The target was peptidyl-tRNA hydrolase from Methanopyrus kandleri.

Target sequence: MYKQVIVVRGDLKLSRGKLAAQVAHASLGAFLRAKESGAPVEEWLREGQKKVVLKCKDKEELLELHELAKRRGLPSFLVRDAGLTELEPGTVTCLGIGPEREEEIDRVTGDLPLLR

Starting antibody Fv, numbered sequentially along each chain: VH: QVQLVESGGGVVRPGRSLRLSCAASGFTLKNPDSNWVRQAPGKGLEWVAYIEEDGSLKYYRDSVKGRFTISRDDSKNTLYLQMNSLRTEDTAVYYCARYNQYYDEELKRFYQVIVWGLGTTVTVSS VL: DIVMTQSPLSLSVTPGEPASISCRSSQSLLTSTGENFLDWYLQKPGHSPQLLIYLASERLSGVPDRFSGSGSGTEYTLKISRVEAEDVGVYYCMQFLDNRYTFGQGTKLEIK

Predicted complex (target, then binder):
Amino acid sequence: MYKQVIVVRGDLKLSRGKLAAQVAHASLGAFLRAKESGAPVEEWLREGQKKVVLKCKDKEELLELHELAKRRGLPSFLVRDAGLTELEPGTVTCLGIGPEREEEIDRVTGDLPLLR
Amino acid sequence: QVQLVESGGGVVRPGRSLRLSCAASGFTLKNPDSNWVRQAPGKGLEWVAYIEEDGSLKYYRDSVKGRFTISRDDSKNTLYLQMNSLRTEDTAVYYCARYNQYYDEELKRFYQVIVWGLGTTVTVSS
Amino acid sequence: DIVMTQSPLSLSVTPGEPASISCRSSQSLLTSTGENFLDWYLQKPGHSPQLLIYLASERLSGVPDRFSGSGSGTEYTLKISRVEAEDVGVYYCMQFLDNRYTFGQGTKLEIK
């Protein structure tokens, strides 16, 4: 079973549409990184592109998760706002991880709550 | 075979500039997170600068901020350190260090760790 | 900056005997994910540093099992169960919790 995780910062105030766009950036960026590295993207696509959106506390936790994902050999992509939201340009907003086997993703994000 | 080769070191007077290069070969990752680390004669290791894989996040140690610039040319698979306004305390061997991906056969998992280059010597003296 | 403090700074060991090196950080390196963001390096004379242990306790493939890392939070230890002549050099801990990486001062290991 394969999945992709997108982690959003819980300390940012984004409108629903802006948040959705940031999540889409993270998903696409992580997928492109996964293709470059030879990760199991075709298996994930055949299974229906399972995505889970999780929440982390702040910028520091988001960056820790990104570093751990890299150390665990997981494709990842950190999203920075290009000035298209109500945030300062260059603000880190969310992180895409995977696609990869669920158990490998869980070694990085298994303790994070769902975004509600 | 994974290899990082630094170049561009030399002897210069205080206030001058140097540009260091680090050529990478044999890496399984293209343009990973990369660092410059230095070691003054007889001293320990000192991190200098960091650049993230997409190049938009860069960090510097305080003593070089505003004087040094880390950059990367992805088409040449080369990392750079532009060093301006050099001071005698910048005298050191400069290493580049960047992630590579490896496979752990016991755990059947990939992992990434930092690989170090051979070093290039910078001497700043009057 | 996170300050990394090693002890001892110098260690002279009879071949075959154990060695232990401590590293203390000025703040916790334990992340919310439960990992400790600390690596151990060995710099042999005349060479660039080489990684031994990553994430505090994970031994790099090819590193002899006489090397082990332990610790959490602010205190970490590298142990060599039986020192061999090839183990001489300077050992460094490095934190990577923030993008402003820092090293300990180094511990020089010598053979008696």

All structures and binding effects described here were predicted, and none was measured.

## Variant 1: three loops

Versus the starting design, the first reference, a variant with glutamate in place of heavy-chain Gln112, proline in place of light-chain Thr33 and glutamine in place of light-chain Asp39 was predicted to bind worse. In CDR-H3, Glu112 formed a salt bridge with target Arg71. In CDR-L1, Pro33 added packing on target Val108, but Gln39 lost the aspartate's bridge to Arg71, which the new contacts may not have made up for.

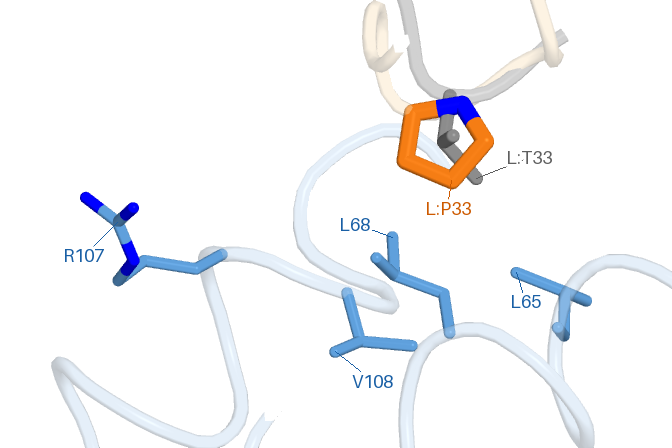
Proline (orange) in place of light-chain Thr33 (gray), with target Leu65, Leu68, Arg107 and Val108 in blue. Only one of the repeated predictions is pictured each time, with dashes for its possible hydrogen bonds; some don't hold up in repeat predictions, and the text doesn't count them.

## Variant 2: CDR-H3 and CDR-L3

For tyrosine in place of heavy-chain Arg109, aspartate in place of heavy-chain Ile114 and asparagine in place of light-chain Phe96, the computed result was a large loss of binding relative to the reference. Arg109 had paired with target Glu104, Ile114 had grazed target Arg71, and Phe96 had lain against target Glu67 and Arg71. The variant could not be placed reliably, leaving the cause unresolved.

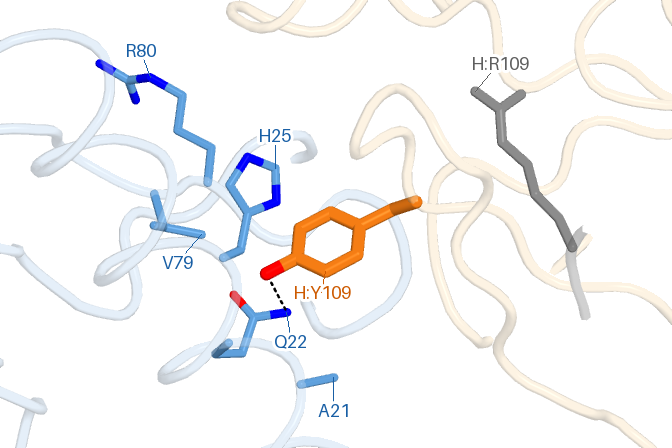
Tyrosine in place of heavy-chain Arg109, with the old binder overlaid on the new pose, beside target Gln22, His25 and Arg80.

## Variant 3: CDR-H3 and CDR-L1

The modeled complex suggested that tryptophan in place of heavy-chain Tyr99, glutamate in place of heavy-chain Phe110 and valine in place of light-chain Glu35 together loosened binding. All three retained packing, on target Arg71, Gly73 and Leu68 respectively. However, Trp99 lacked tyrosine's hydrogen bonds to target Glu67 and Arg71, and Val35 could not form a salt bridge with target Arg72. These polar losses may have contributed.

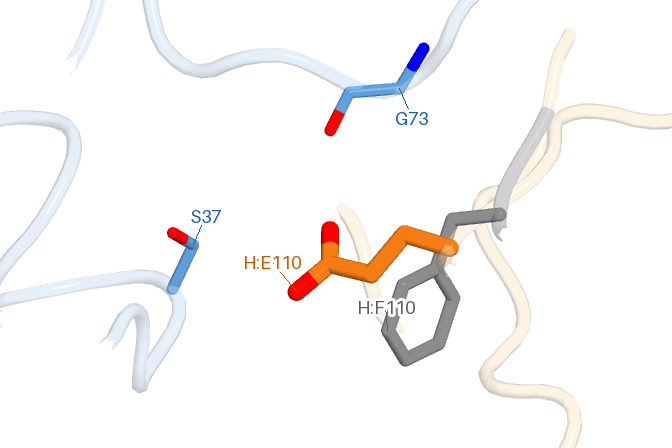
Glutamate in place of heavy-chain Phe110, with target Ser37 and Gly73.

## Variant 4: heavy-chain 52

For aspartate in place of heavy-chain Glu52, predicted binding was steady. The shorter CDR-H2 acid lost its salt bridge with target Arg80 and only brushed target Leu78, suggesting that the bridge was dispensable. The reference kept glutamate.

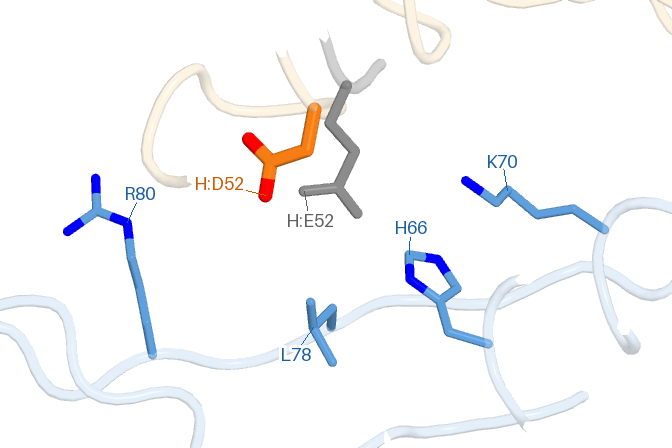
Aspartate in place of heavy-chain Glu52, with target Leu78 and Arg80.

## Variant 5: both CDR3 loops

Versus the reference, a variant with aspartate in place of heavy-chain Tyr99, alanine in place of heavy-chain Gln112 and tyrosine in place of light-chain Phe96 was predicted to bind about equally well. Asp99 lost the hydrogen bonds to target Glu67 and Arg71, and Ala112 drew back from target Lys70 and Gly73. Tyr96 kept the ring packing and added a hydrogen bond to Arg71. Gains and losses may have canceled, and nothing was carried forward.

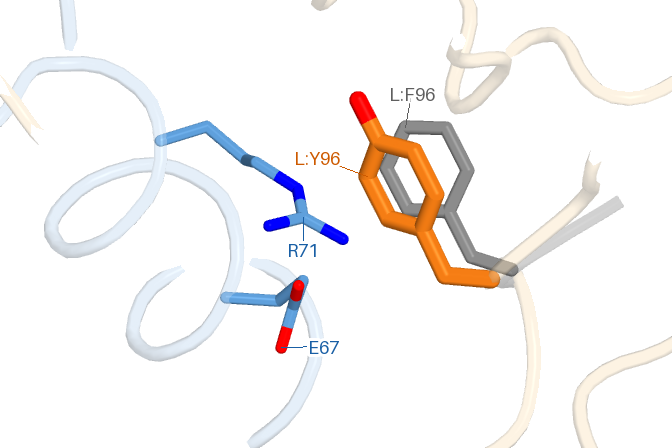
Tyrosine in place of light-chain Phe96, with target Glu67 and Arg71.

## Variant 6: CDR-L1 and CDR-L2

With histidine in place of light-chain Thr31 and aspartate in place of light-chain Leu55, the computed result was a large loss of binding. The original residues had rested on Glu64 and Leu68, respectively, along a target helix. A bulkier ring or a charge beside leucine could have disturbed that fit, but no dependable complex emerged to show it.

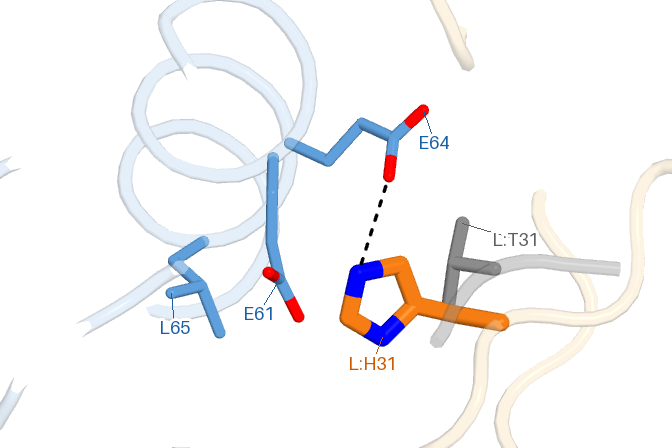
Histidine in place of light-chain Thr31, with target Glu61, Glu64 and Leu65.

## Variant 7: two CDR3 acids

Modeling suggested that aspartate in place of heavy-chain Gln112, with glutamate in place of light-chain Phe96, greatly loosened binding. Gln112 had contacted target Lys70 and Gly73, and Phe96 had covered target Glu67 and Arg71. The new contacts were uncertain, though exchanging a ring for an acid near Glu67 plausibly removed packing and added repulsion.

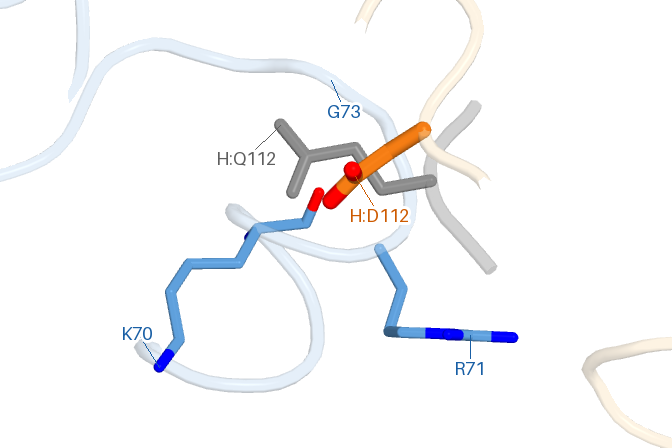
Aspartate in place of heavy-chain Gln112, with target Lys70, Arg71 and Gly73.

## Variant 8: heavy-chain 109

For glutamine in place of heavy-chain Arg109, predicted binding held steady. This CDR-H3 position traded a salt bridge with target Glu104 for a hydrogen bond and no longer put a positive charge near target Arg107. The effects may have balanced, and arginine stayed.

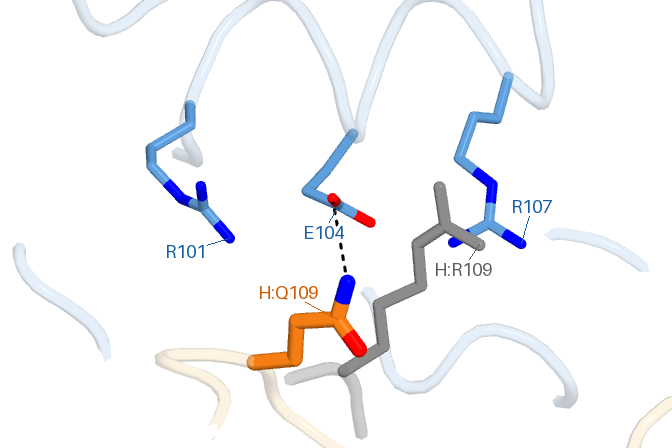
Glutamine in place of heavy-chain Arg109, with target Arg101, Glu104 and Arg107.

## Variant 9: heavy-chain 111

Versus the reference, the variant with glutamate in place of heavy-chain Tyr111 was predicted to bind about as well. The CDR-H3 tyrosine had only skimmed the target, whereas glutamate formed a salt bridge with target Arg72. Contacts lost at target Arg80 may have offset this, and the substitution was not kept.

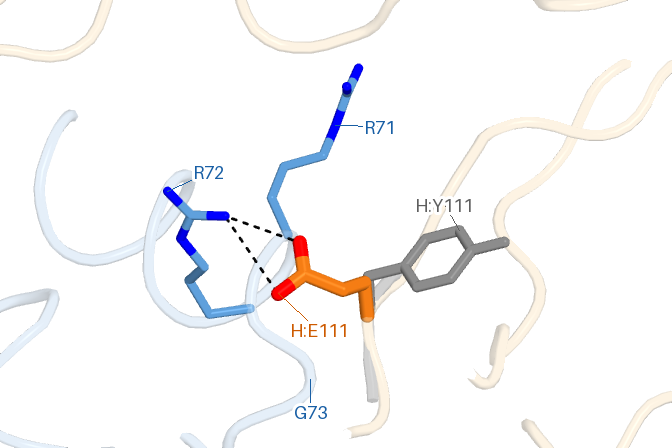
Glutamate in place of heavy-chain Tyr111, with target Arg71, Arg72 and Gly73.

## Variant 10: CDR-H3, CDR-L1 and CDR-L3

With histidine in place of heavy-chain Phe110, isoleucine in place of light-chain Thr33 and tyrosine in place of light-chain Phe96, the computed result was a gain in binding over the reference. Ile33 kept threonine's contacts with target Leu65 and Leu68 and extended to target Glu61 and Glu64. Tyr96 packed as phenylalanine had, while His110 eased away from target Gly73.

A larger nonpolar side chain plausibly suited the two leucines, although its effect was not isolated. All three substitutions entered the new reference.

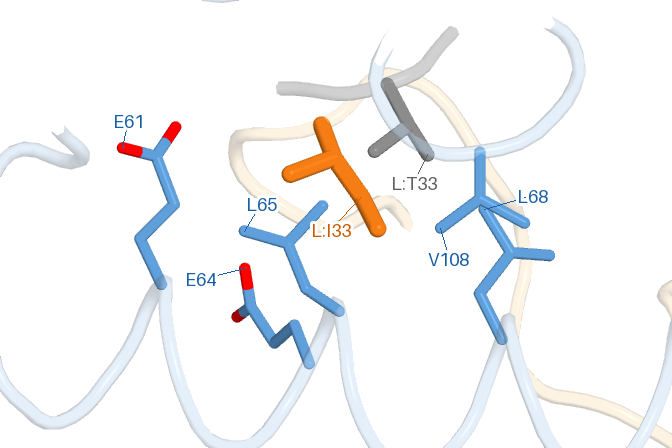
Isoleucine in place of light-chain Thr33, with target Glu61, Glu64, Leu65 and Leu68.

## Variant 11: heavy-chain 112 and light-chain 96

The modeled complex suggested that proline in place of heavy-chain Gln112, with phenylalanine in place of light-chain Tyr96, left binding essentially unchanged. Pro112 shifted packing from target Lys70 to Arg71 while still contacting target Gly73. Phe96 covered target Glu67 and Arg71 as tyrosine had, consistent with a similar fit. Neither was kept.

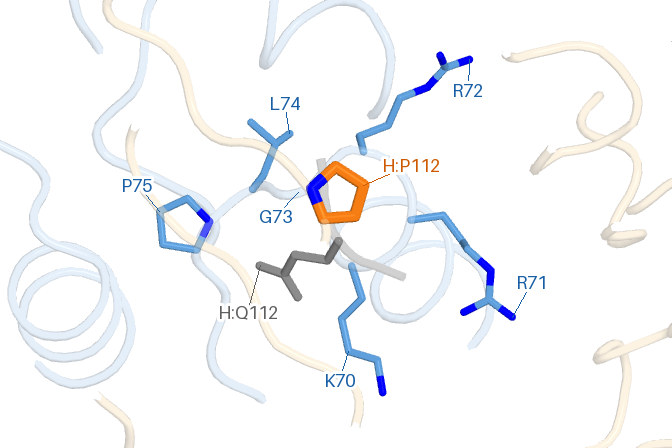
Proline in place of heavy-chain Gln112, with target Lys70, Arg71 and Gly73.

## Variant 12: CDR-H2 and CDR-H3

For glutamate in place of heavy-chain Leu57 and threonine in place of heavy-chain Gln101, predicted binding was steady. Glu57 replaced packing on target Arg80 with a salt bridge, and Thr101 settled against target Ser37, which glutamine had scarcely reached. The exchange appeared even, and the reference stood.

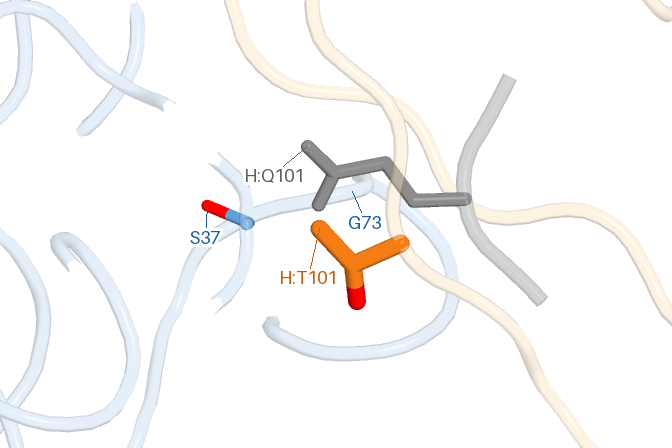
Threonine in place of heavy-chain Gln101, with target Ser37 and Gly73.

## Variant 13: heavy-chain 112

Versus the reference, the variant with alanine in place of heavy-chain Gln112 was predicted to bind better. Alanine only grazed target Lys70 and Gly73, where glutamine had packed, but its CDR-H3 neighbors gained contacts. Heavy-chain Tyr99 left target Arg71 and hydrogen-bonded to the Lys70 backbone, heavy-chain Tyr103 met target Pro40, and heavy-chain His110 hydrogen-bonded to target Ser37.

The small side chain probably let the loop settle differently. In variant 5, the accompanying removal of Tyr99 may have masked this benefit. Ala112 was carried forward.

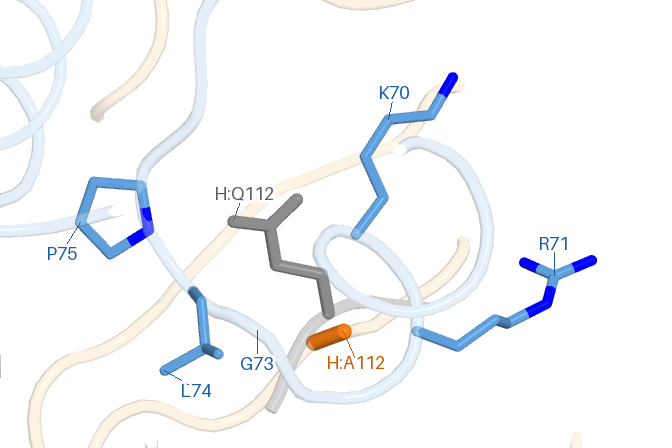
Alanine in place of heavy-chain Gln112, with target Lys70, Arg71 and Gly73.

## Variant 14: CDR-L1 and CDR-L3

With threonine in place of light-chain Ser32 and arginine in place of light-chain Leu97, the computed result was a slight gain in binding. Thr32 preserved serine's hydrogen bonds to target Glu64 and added packing there. Leu97 had made no lasting contact, whereas the long, positive arginine formed salt bridges with target Glu60 and Glu64. Either substitution could have helped on this acidic patch, and both joined the reference.

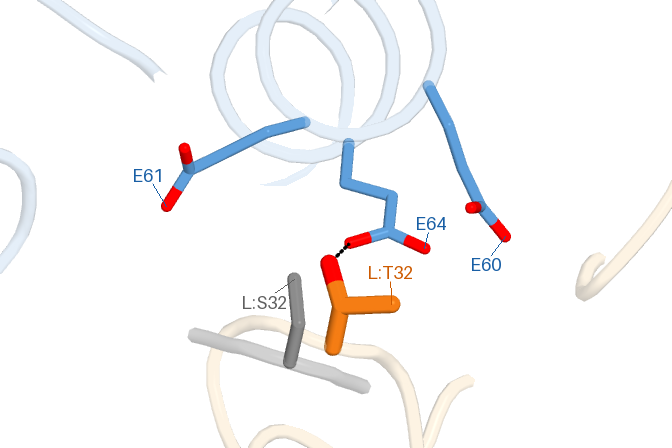
Threonine in place of light-chain Ser32, with target Glu60, Glu61 and Glu64.

## Variant 15: heavy-chain 108

The modeled complex suggested that glycine in place of heavy-chain Lys108 did not appreciably change binding. The CDR-H3 lysine had only brushed target Glu100 and Arg101, so it probably contributed little. Glycine allowed a backbone hydrogen bond with Arg101 but was not retained.

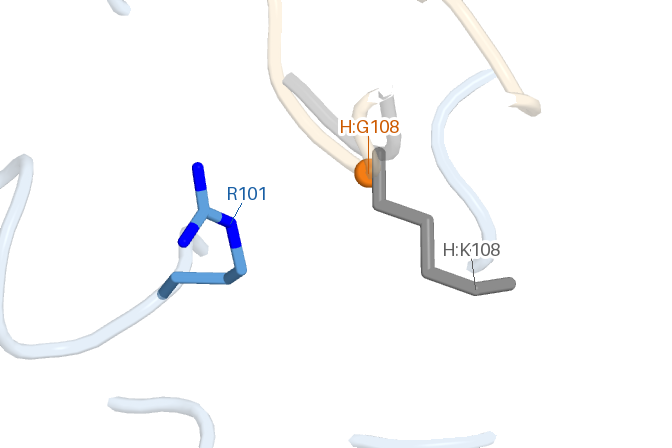
Glycine in place of heavy-chain Lys108, with target Arg101.

## Variant 16: light-chain 96

For phenylalanine in place of light-chain Tyr96, predicted binding was lower. The CDR-L3 ring still covered target Glu67 and Arg71, but the hydrogen bond to Arg71 disappeared, and heavy-chain Tyr99 lost its contacts with target Lys70.

The hydroxyl's value seemed to depend on context, since the reference for variant 11 had lacked that bond. Variant 15 also lost it without penalty, so the change at Tyr99 may have mattered too. Tyrosine stayed.

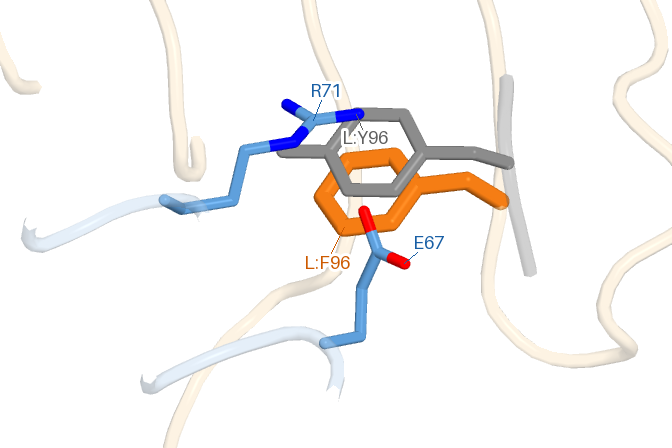
Phenylalanine in place of light-chain Tyr96, with target Glu67 and Arg71.

## Variant 17: heavy-chain 53

Versus the reference, the variant with aspartate in place of heavy-chain Glu53 was predicted to bind worse. The CDR-H2 glutamate had lain against target Arg33, hydrogen-bonded to target His66 and paired with target Lys70. Aspartate made only a salt bridge with Arg33, and heavy-chain Tyr99 again lost hold of Lys70. With charge unchanged, the shorter reach was the likely cause.

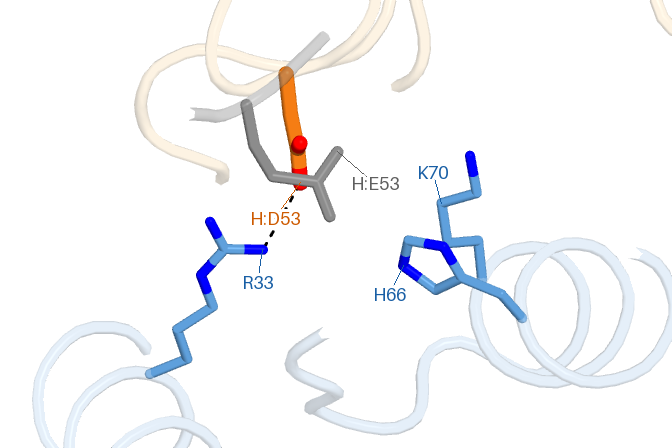
Aspartate in place of heavy-chain Glu53, with target Arg33, His66 and Lys70.

## Variant 18: heavy-chain 57

With glutamate in place of heavy-chain Leu57 alone, computed binding was on a par with the reference. Glutamate kept the CDR-H2 packing on target Arg80 and added a salt bridge, while light-chain Tyr96 lost its hydrogen bond to target Arg71. The new charge pair may have barely repaid the cost of shedding water. Leucine remained.

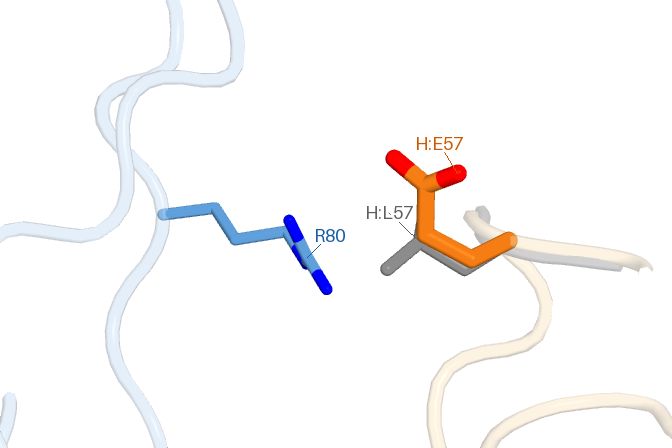
Glutamate in place of heavy-chain Leu57, with target Arg80.

## Variant 19: heavy-chain 56, 57 and 108

The modeled complex suggested that isoleucine in place of heavy-chain Ser56, glutamate in place of heavy-chain Leu57 and glycine in place of heavy-chain Lys108 left binding about the same. Ile56 lost serine's faint contact with target Arg80, and Glu57 only skimmed that residue. Gly108, like lysine, scarcely reached target Glu100 and Arg101. These positions appeared peripheral, and no substitution was kept.

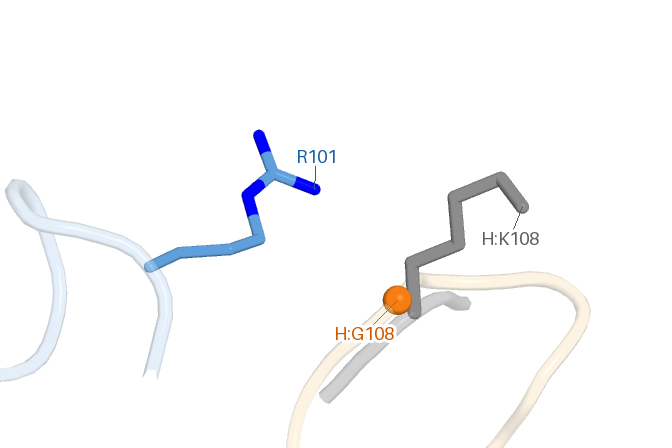
Glycine in place of heavy-chain Lys108, with target Arg101.

## What the predictions favored

The best design was variant 14, predicted to bind far better than the start. It carried heavy-chain His110 and Ala112 with light-chain Thr32, Ile33, Tyr96 and Arg97.

Final sequence: VH: QVQLVESGGGVVRPGRSLRLSCAASGFTLKNPDSNWVRQAPGKGLEWVAYIEEDGSLKYYRDSVKGRFTISRDDSKNTLYLQMNSLRTEDTAVYYCARYNQYYDEELKRHYAVIVWGLGTTVTVSS VL: DIVMTQSPLSLSVTPGEPASISCRSSQSLLTTIGENFLDWYLQKPGHSPQLLIYLASERLSGVPDRFSGSGSGTEYTLKISRVEAEDVGVYYCMQYRDNRYTFGQGTKLEIK

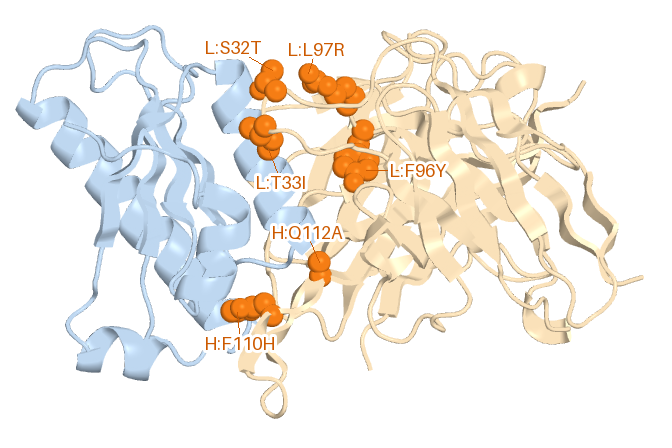
The final complex, with the target pale blue, the binder pale orange and the substituted side chains as orange spheres.

The predictions favored a light chain fitted to the target helix from Glu60 to Arg72. That meant nonpolar Ile33 against the target's leucines and an aromatic ring at 96, preferably tyrosine, over target Glu67 and Arg71. Light-chain Thr32 and Arg97 together added a little at the acidic end, while light-chain Glu35 and Asp39 paired with target Arg72 and Arg71 at the basic end.

On the heavy chain, they favored glutamate's reach at 53 and a small alanine at 112, with Tyr99 against target Lys70. Positions 52, 56, 57, 108, 109 and 111 each tolerated a change, and extra salt bridges from 57 or 111 brought no predicted gain.

The clearest changes to avoid were shortening heavy-chain Glu53 and removing the hydroxyl of light-chain Tyr96 from the final design. A nonaromatic residue at light-chain 96, loss of the acid at light-chain 35 or 39, and light-chain His31 with Asp55 also accompanied weaker predicted binding, though each was tested only in combination.